Mutational analysis of a minibinder against a Rhizobium GNAT superfamily N-acetyltransferase

The site on this Rhizobium N-acetyltransferase posed a mixed chemical problem: a binder had to cover aromatic and aliphatic side chains while satisfying nearby polar groups, including tyrosine hydroxyls, a strand edge and a glycine-rich loop. All structures and changes in binding came from computation, not from measurement.

Target sequence: MKPASPDDLERVATLTAAAYRPYTELFGAPPIPVTEDYMPRIERGEVWLREVGGETAGLMVVERHSNHLMLFSIAVSPAFQGGGHGLAMLHWLEGKAREWAQPEIRLYTQRPDGTEHRALQRLRVSGNGSQAEPLSARMDARRHGETDRRSLSSCEMGRTT

Starting binder sequence: MELSFEGNKIIVKDGDRVYELEFDPEEFSEEEIEQLKEQAKILFEKFPPDVFIVSLLHLPIPR

Here is the predicted structure of the unmutated complex.
Amino acid sequence: MKPASPDDLERVATLTAAAYRPYTELFGAPPIPVTEDYMPRIERGEVWLREVGGETAGLMVVERHSNHLMLFSIAVSPAFQGGGHGLAMLHWLEGKAREWAQPEIRLYTQRPDGTEHRALQRLRVSGNGSQAEPLSARMDARRHGETDRRSLSSCEMGRTT
Amino acid sequence: MELSFEGNKIIVKDGDRVYELEFDPEEFSEEEIEQLKEQAKILFEKFPPDVFIVSLLHLPIPR
């Protein structure tokens, strides 16, 4: 993933609108990411591009807060859909949360027309990290045991295990 | 890719990875969580994985 530059503005907006088109059609209105002005976010370094073979396969828009990351948007270019890029970008984001010592990744839920949202979903990623080598990133969480992290009322990010 | 549900969570399994989208029960009613789960099922059935994962992260709040 690499940060977008101001020269990428139209590409970011076009890719986002194209990626969300099936969502827009299903729910009858574009979600907030489709109508967002991305220049301020690009200037803040919040827009990240996934490039594959010199082409932009997808993007993420990530806000850094004092104690969490907010995932504002994730989009996979239609030409690259079905290649696992969306899930690869989520894996990258979890690595960034760890690198930046952010205990939690948060999201928001919005009406289809984008007029209202709540920023209160928590995203957790767990792998087969119960203990193989990279899996063993030396964490002991079990797939079932991730629910006992007792984070229902806390801001703790899920473990990568 | 598999979609499943547990309490206040939407769970996506893809190979060895498990993605959990957890709703705070203090911010979402039980009825809202059930409606969001139903919308996730619709998205999972209609769209390929990369479209589904994008749409899942922006589920509309029922009102």

The 63-residue binder initially paired its third strand with target R122 to S126, set its second helix against target Y20, Y23 and I74, and ran its tail past target Q110. Each mutant was made from the parent sequence, meaning the best design up to that point. All mutations were in the binder.

1. The L36R/L43I mutant was predicted to bind about as well as the parent sequence, which was retained. In the first helix, R36 turned a marginal contact with target T109 into a hydrogen bond, while I43 lost leucine's contact with target F27. The pose shifted, and the gains and losses may have cancelled.

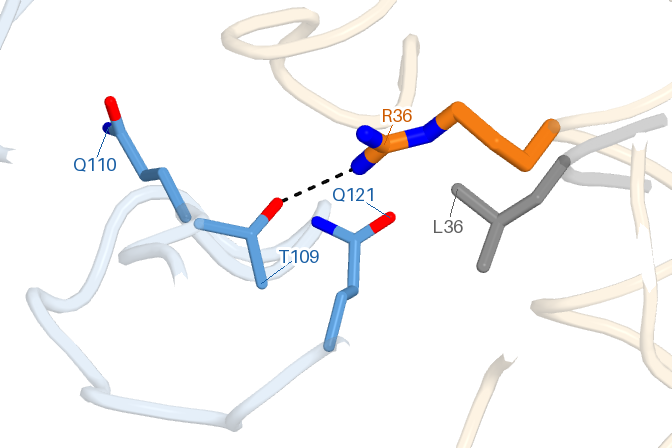
L36R is shown near target T109, Q110 and Q121, with the old side chain gray, the new one orange and target residues blue. Here and below, any dashes link polar atoms that lie close in one sampled model; the description keeps to bonds found in a majority of the models.

2. The model suggested that P60R with I61L raised affinity, and this mutant became the parent sequence. In the tail, R60 kept proline's contacts with target Y23 and F27 and added a hydrogen bond to Y23, which proline cannot donate. L61 preserved the backbone bond to target Q110 and settled against target R111 and H117 as the pose shifted. Either mutation could have supplied the gain.

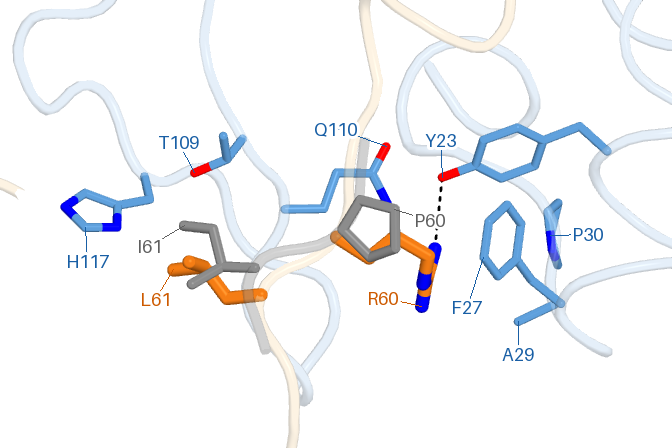
P60R and I61L are shown with target Y23, F27, Q110 and H117.

3. F28Y with H58Q was computed to be worse than the parent sequence and was set aside. The new hydroxyl-bearing loop residue, Y28, hydrogen-bonded to target T109 and Q121 but left H117. In the second helix, Q58 lacked histidine's hydrogen bonds to target Y20 and Y108 and its contacts with P33 and S73. In this setting, glutamine apparently filled the pocket poorly.

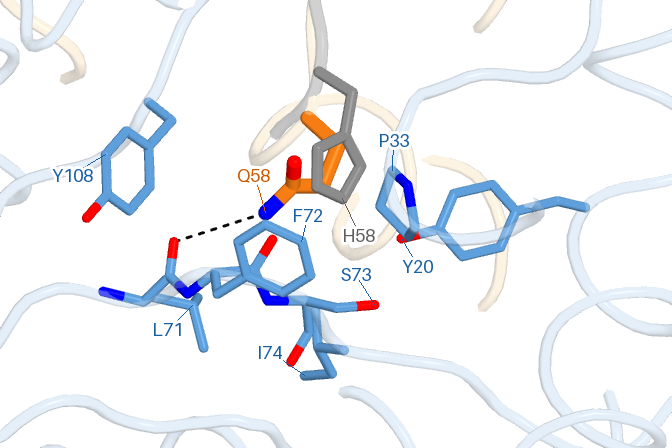
H58Q is shown with target Y20, P33, S73 and Y108.

4. Relative to the parent sequence, the D24N/F28M/H58Y mutant was predicted to bind more weakly. N24 lost the backbone bond to target L120, and M28 gave up target H117 and A119, keeping only T109. Y58 still hydrogen-bonded to target Y20 and reached the I74 backbone, but lost Y108 and P33. A looser loop or the larger ring could have been responsible.

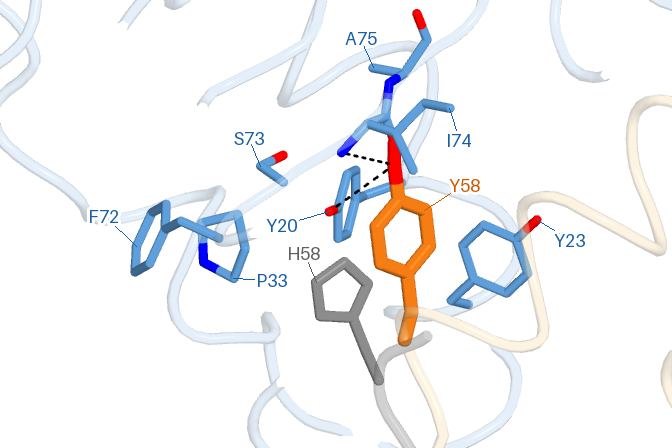
H58Y is shown with target Y20, Y23, S73 and I74.

5. Modelling indicated that H58F, R60P and L61I lowered affinity. F58, whose ring has no polar group, lost histidine's hydrogen bonds and lay along target L71 to I74 in a shifted pose. Reverting the tail removed the bonds to target Y23 and Q110. The combined loss of polar anchors was a plausible cause.

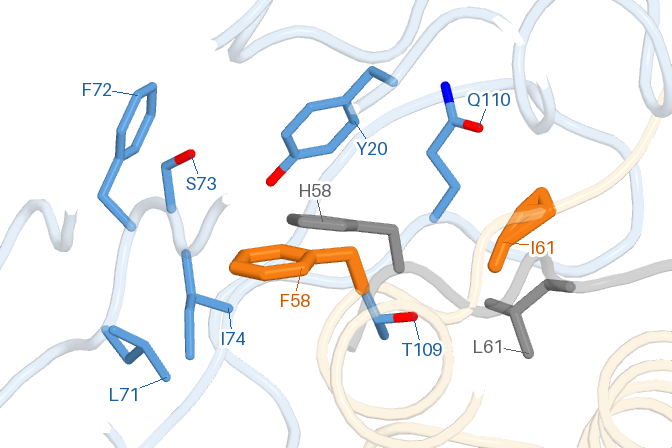
H58F and L61I are shown with target Y20, L71, F72, I74 and Q110.

6. For Y19K with E20G, the computed result was worse than for the parent sequence. In the third strand, Y19 had covered target L87, L90 and V125; K19 exchanged this hydrophobic contact for a salt bridge to target E94. G20 lost the backbone pairing with target R124, consistent with glycine's low preference for strands.

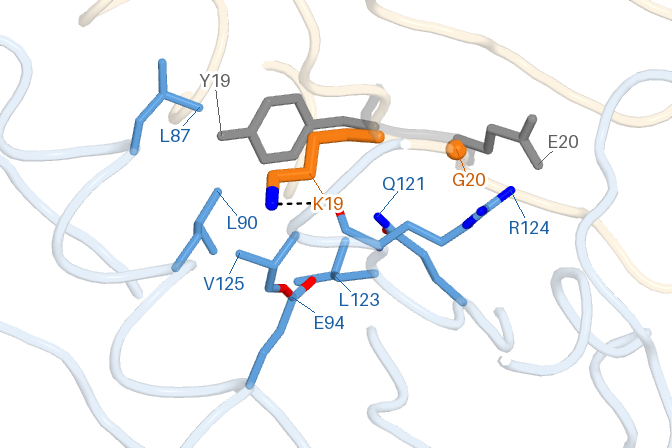
Y19K and E20G are shown with target L87, L90, E94, R124 and V125.

7. The Y19W/R60L mutant was expected to bind less tightly than the parent sequence. The larger W19 kept target L87 and V125 and reached H91 and L123, but left L90. L60 abandoned target Y23 and F27 for L107. The pose shifted and the first helix also lost contacts with target F27, suggesting a cost for uncovering this aromatic patch.

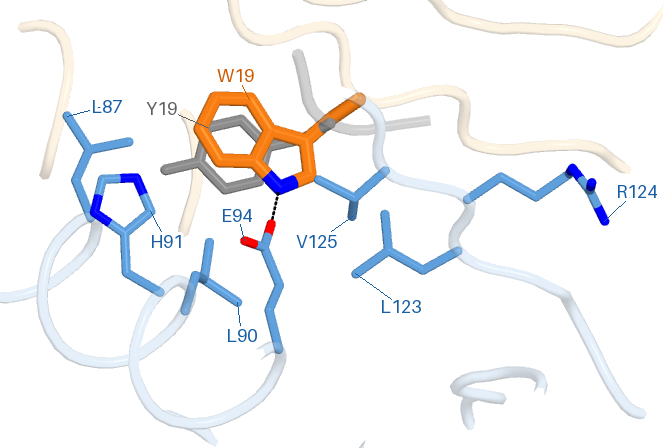
Y19W is shown with target L87, L90, H91, L123 and V125.

8. The model suggested that D14E, D50I and R63M left affinity far lower, and it could not place the binder reliably. In the parent sequence, D14 touched target L87, R63 touched target P112, and D50 in the second helix hydrogen-bonded to the backbone of target G82 and G86. A carboxylate suits such a loop, whereas isoleucine offers no side-chain acceptor. D50I was therefore a likely cause, though it was not isolated.

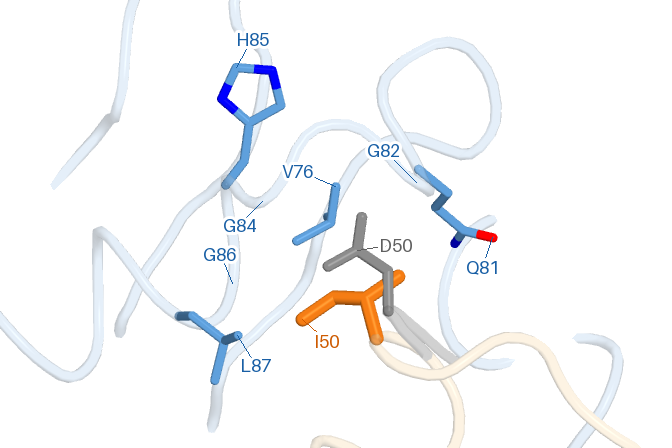
D50I is shown with target V76, Q81, G82, G84 and G86.

9. F23L, D24E and F47M together were computed to be worse than the parent sequence. L23 still touched target Q121, and E24 traded the backbone bond to target L120 for a salt bridge to R122. Between the helices, M47 kept target P22 and L26 but lost Y23, perhaps because a flexible chain covered this surface less well than a ring.

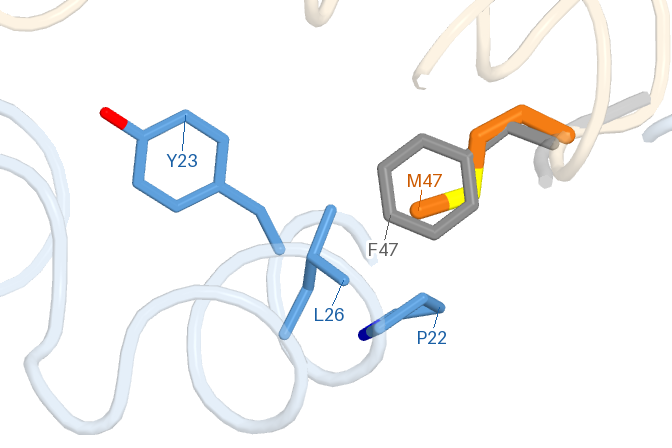
F47M is shown with target P22, Y23 and L26.

10. The F28Y/L57V/H58Q mutant was predicted to bind far more tightly and became the parent sequence. Y28 added a hydrogen bond to target T109, and V57 kept target L71 and I74 while releasing L107. Q58 retained histidine's hydrogen bonds to target Y20 and Y108 and added others to Q110 and the F72 backbone. Only L57V distinguished this design from mutant 3, so it was decisive in this background. The shorter side chain probably allowed the shift in pose that seated glutamine among its partners.

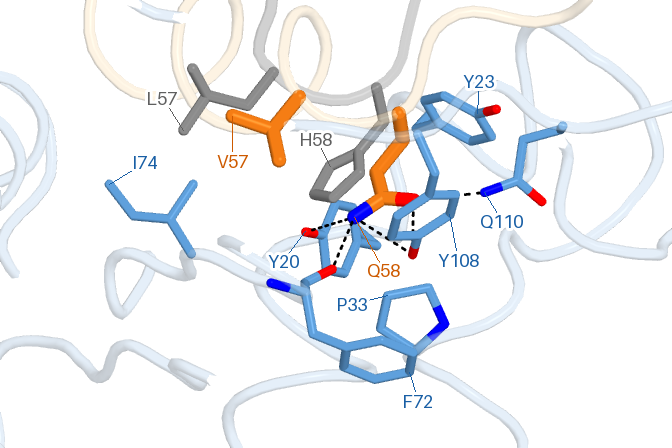
H58Q and L57V are shown with target Y20, F72, I74, Y108 and Q110.

11. According to the model, D14E, V54S and S55F raised affinity, and all three were carried forward. E14 touched target L87 as aspartate had. In the second helix, S54 stayed against target Y20 and gained a hydrogen bond to the I74 backbone. Where serine had only grazed target Y23, F55 met Y20, P22 and Y23, a surface suited to an aromatic ring. These gains apparently outweighed losses in the shifted pose, including the bond from Q58 to target Y108.

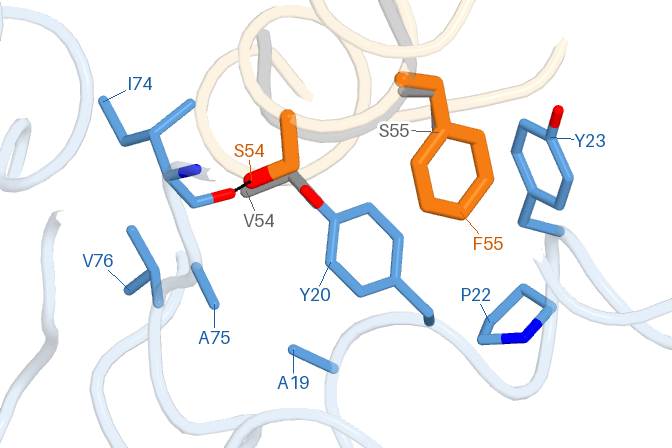
V54S and S55F are shown with target Y20, P22, Y23 and I74.

12. E22V with L56V was computed to be roughly equivalent to the parent sequence, which was retained. Neither valine held a steady contact, whereas E22 had paired with the target R122 backbone and L56 had brushed target L107. The pose shifted and D24 left target L120, but new hydrogen bonds from Y19 to target H91 and E94 may have compensated.

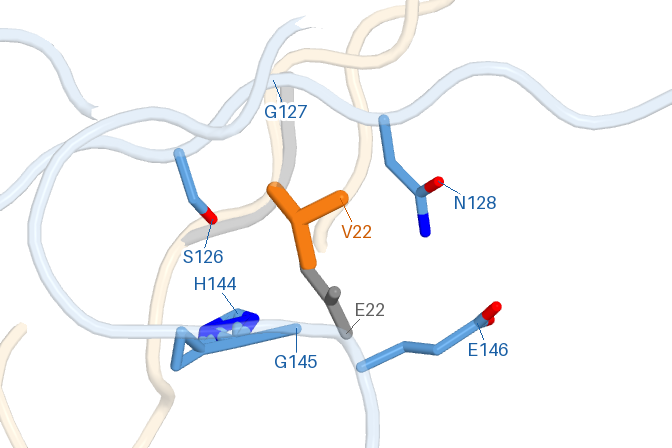
E22V is shown with target S126, N128 and E146, the old binder overlaid on the new pose.

13. The Y19F/E22K/R60E mutant was predicted to bind far more weakly than the parent sequence. F19 kept target L90 but lost L87 and V125. K22 lost the pairing with target R122, possibly through charge repulsion, and E60 exchanged target F27 and Q110 for a hydrogen bond to Y23. Strand and tail were both disturbed, so the cost could not be assigned to one mutation.

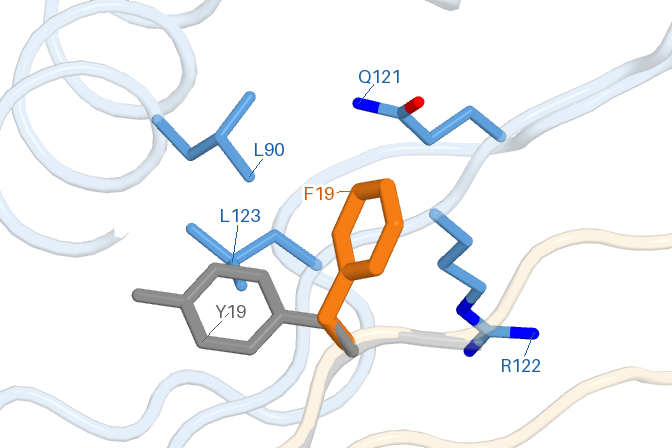
Y19F is shown with target L90, Q121, R122 and L123, the old binder overlaid on the new pose.

14. The model suggested that M1V, D24I and F55I reduced affinity greatly. V1 scarcely reached target L87, which methionine had contacted, while I24 preserved the backbone bond to target L120. I55 kept target Y23 but lost Y20 and P22, suggesting that a branched aliphatic side chain could not replace the ring's broad face.

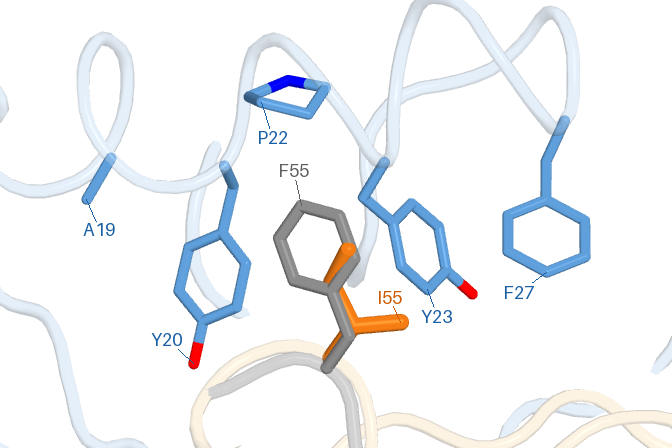
F55I is shown with target Y20, P22 and Y23.

15. R17I, Q39F and L61I gave a far worse computed result than the parent sequence. In the third strand, I17 lost arginine's hydrogen bond to target H91 and salt bridge to E94. F39 in the first helix added target Y23 to its F27 contact, and I61 kept the bond to target Q110 but moved from H117 to R111 and P112. The added packing apparently did not repay these losses.

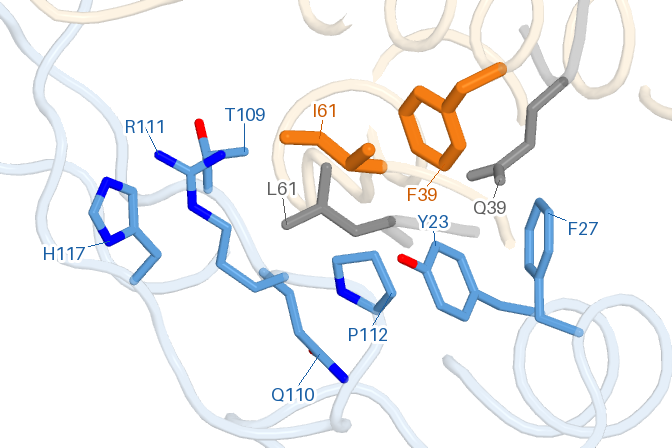
L61I and Q39F are shown with target Y23, F27, Q110, P112 and H117.

16. Compared with the parent sequence, the E27D/Q58T/R60H mutant was expected to bind far less tightly. T58 lost glutamine's hydrogen bonds to target Y20, Q110 and the F72 backbone, probably because it was too short to span them. D27 exchanged target A119 for a backbone bond to R111. H60 kept arginine's contacts and hydrogen-bonded to target Y23, making it a less obvious cause.

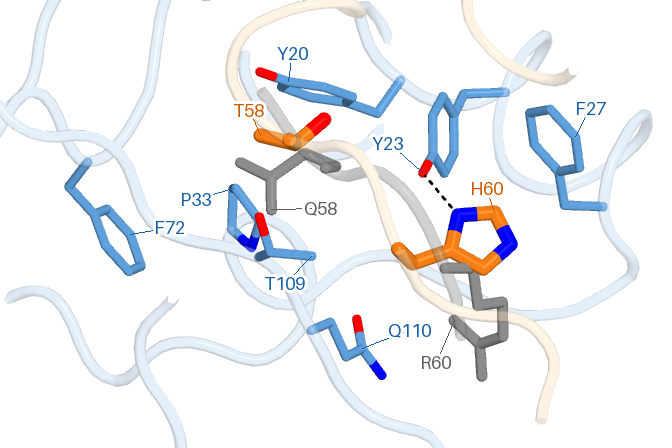
Q58T and R60H are shown with target Y20, Y23, F27, F72 and Q110.

17. Modelling indicated that E14D, Y28F and P62K left affinity lower than before. D14 still touched target L87, and K62, like proline, only skimmed target P112. Without the hydroxyl, F28 lost the hydrogen bonds to target T109 and Q121, and it also left H117. This was the clearest local change and a possible explanation.

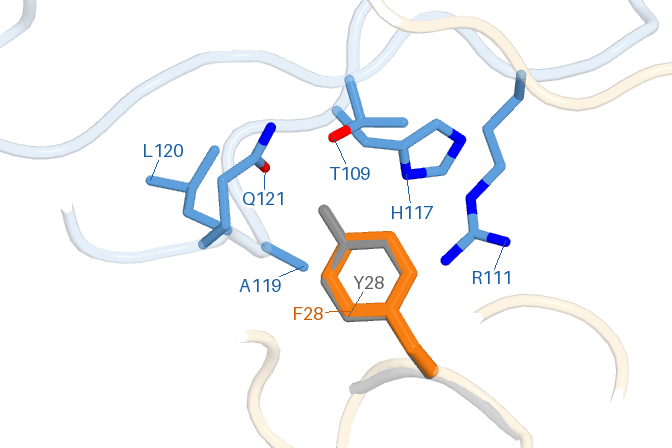
Y28F is shown with target T109, H117, A119 and Q121.

18. E20Y, F55K and P62Y were computed to be far worse than the parent sequence. Binder Y20 kept the backbone pairing with target R124, and Y62 reached target F27. K55 hydrogen-bonded to the target A19 backbone but lost P22, and binder Y19 left target L87 and L90. Both the charge on an aromatic surface and the lost hydrophobic cover may have contributed.

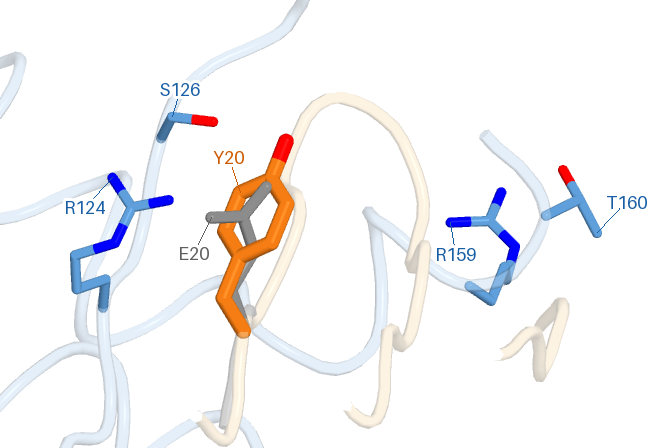
E20Y is shown with target R124, S126, R159 and T160.

The best design overall was mutant 11, predicted to bind far better than the starting binder. It carried D14E, F28Y, V54S, S55F, L57V, H58Q, P60R and I61L, and its interface was modelled with confidence.

Final binder sequence: MELSFEGNKIIVKEGDRVYELEFDPEEYSEEEIEQLKEQAKILFEKFPPDVFISFLVQLRLPR

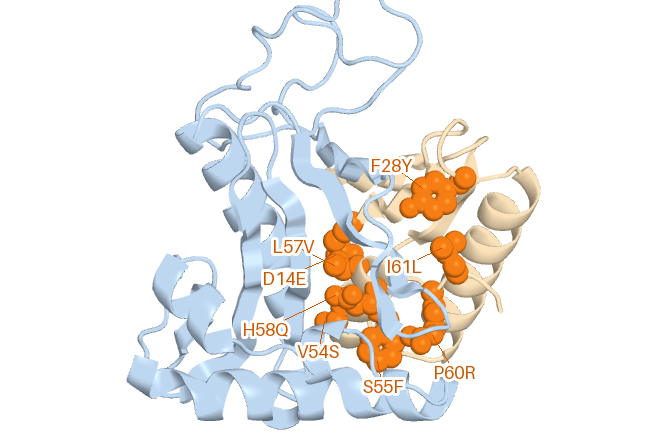
The final complex is shown with the target pale blue, the binder pale orange and the side chains that differ from the start as orange spheres.

Taken together, the predictions favored a second helix that mixed polar anchors with closely fitted hydrophobic groups. Binder D50 engaged the backbone of target G82 to G86, S54 bonded to the target I74 backbone, and aromatic F55 covered target Y20, P22 and Y23. Q58 bridged target Y20, F72 and Q110, but was favored only alongside the smaller V57. Around this helix, the favored binder paired its third strand with the target strand, with R17 at target H91 and E94 and Y19 over target L87, L90 and V125. Y28 offered a hydroxyl to target T109 and Q121, while R60 and L61 held the tail against target F27, Q110 and H117.

Because mutations came in groups, most individual preferences remained inferences. With that limit, the predictions disfavored designs with a hydrophobic residue at binder position 17 or 50, a replacement for Y19, glycine at 20, isoleucine or lysine at 55, or phenylalanine, tyrosine or threonine at 58.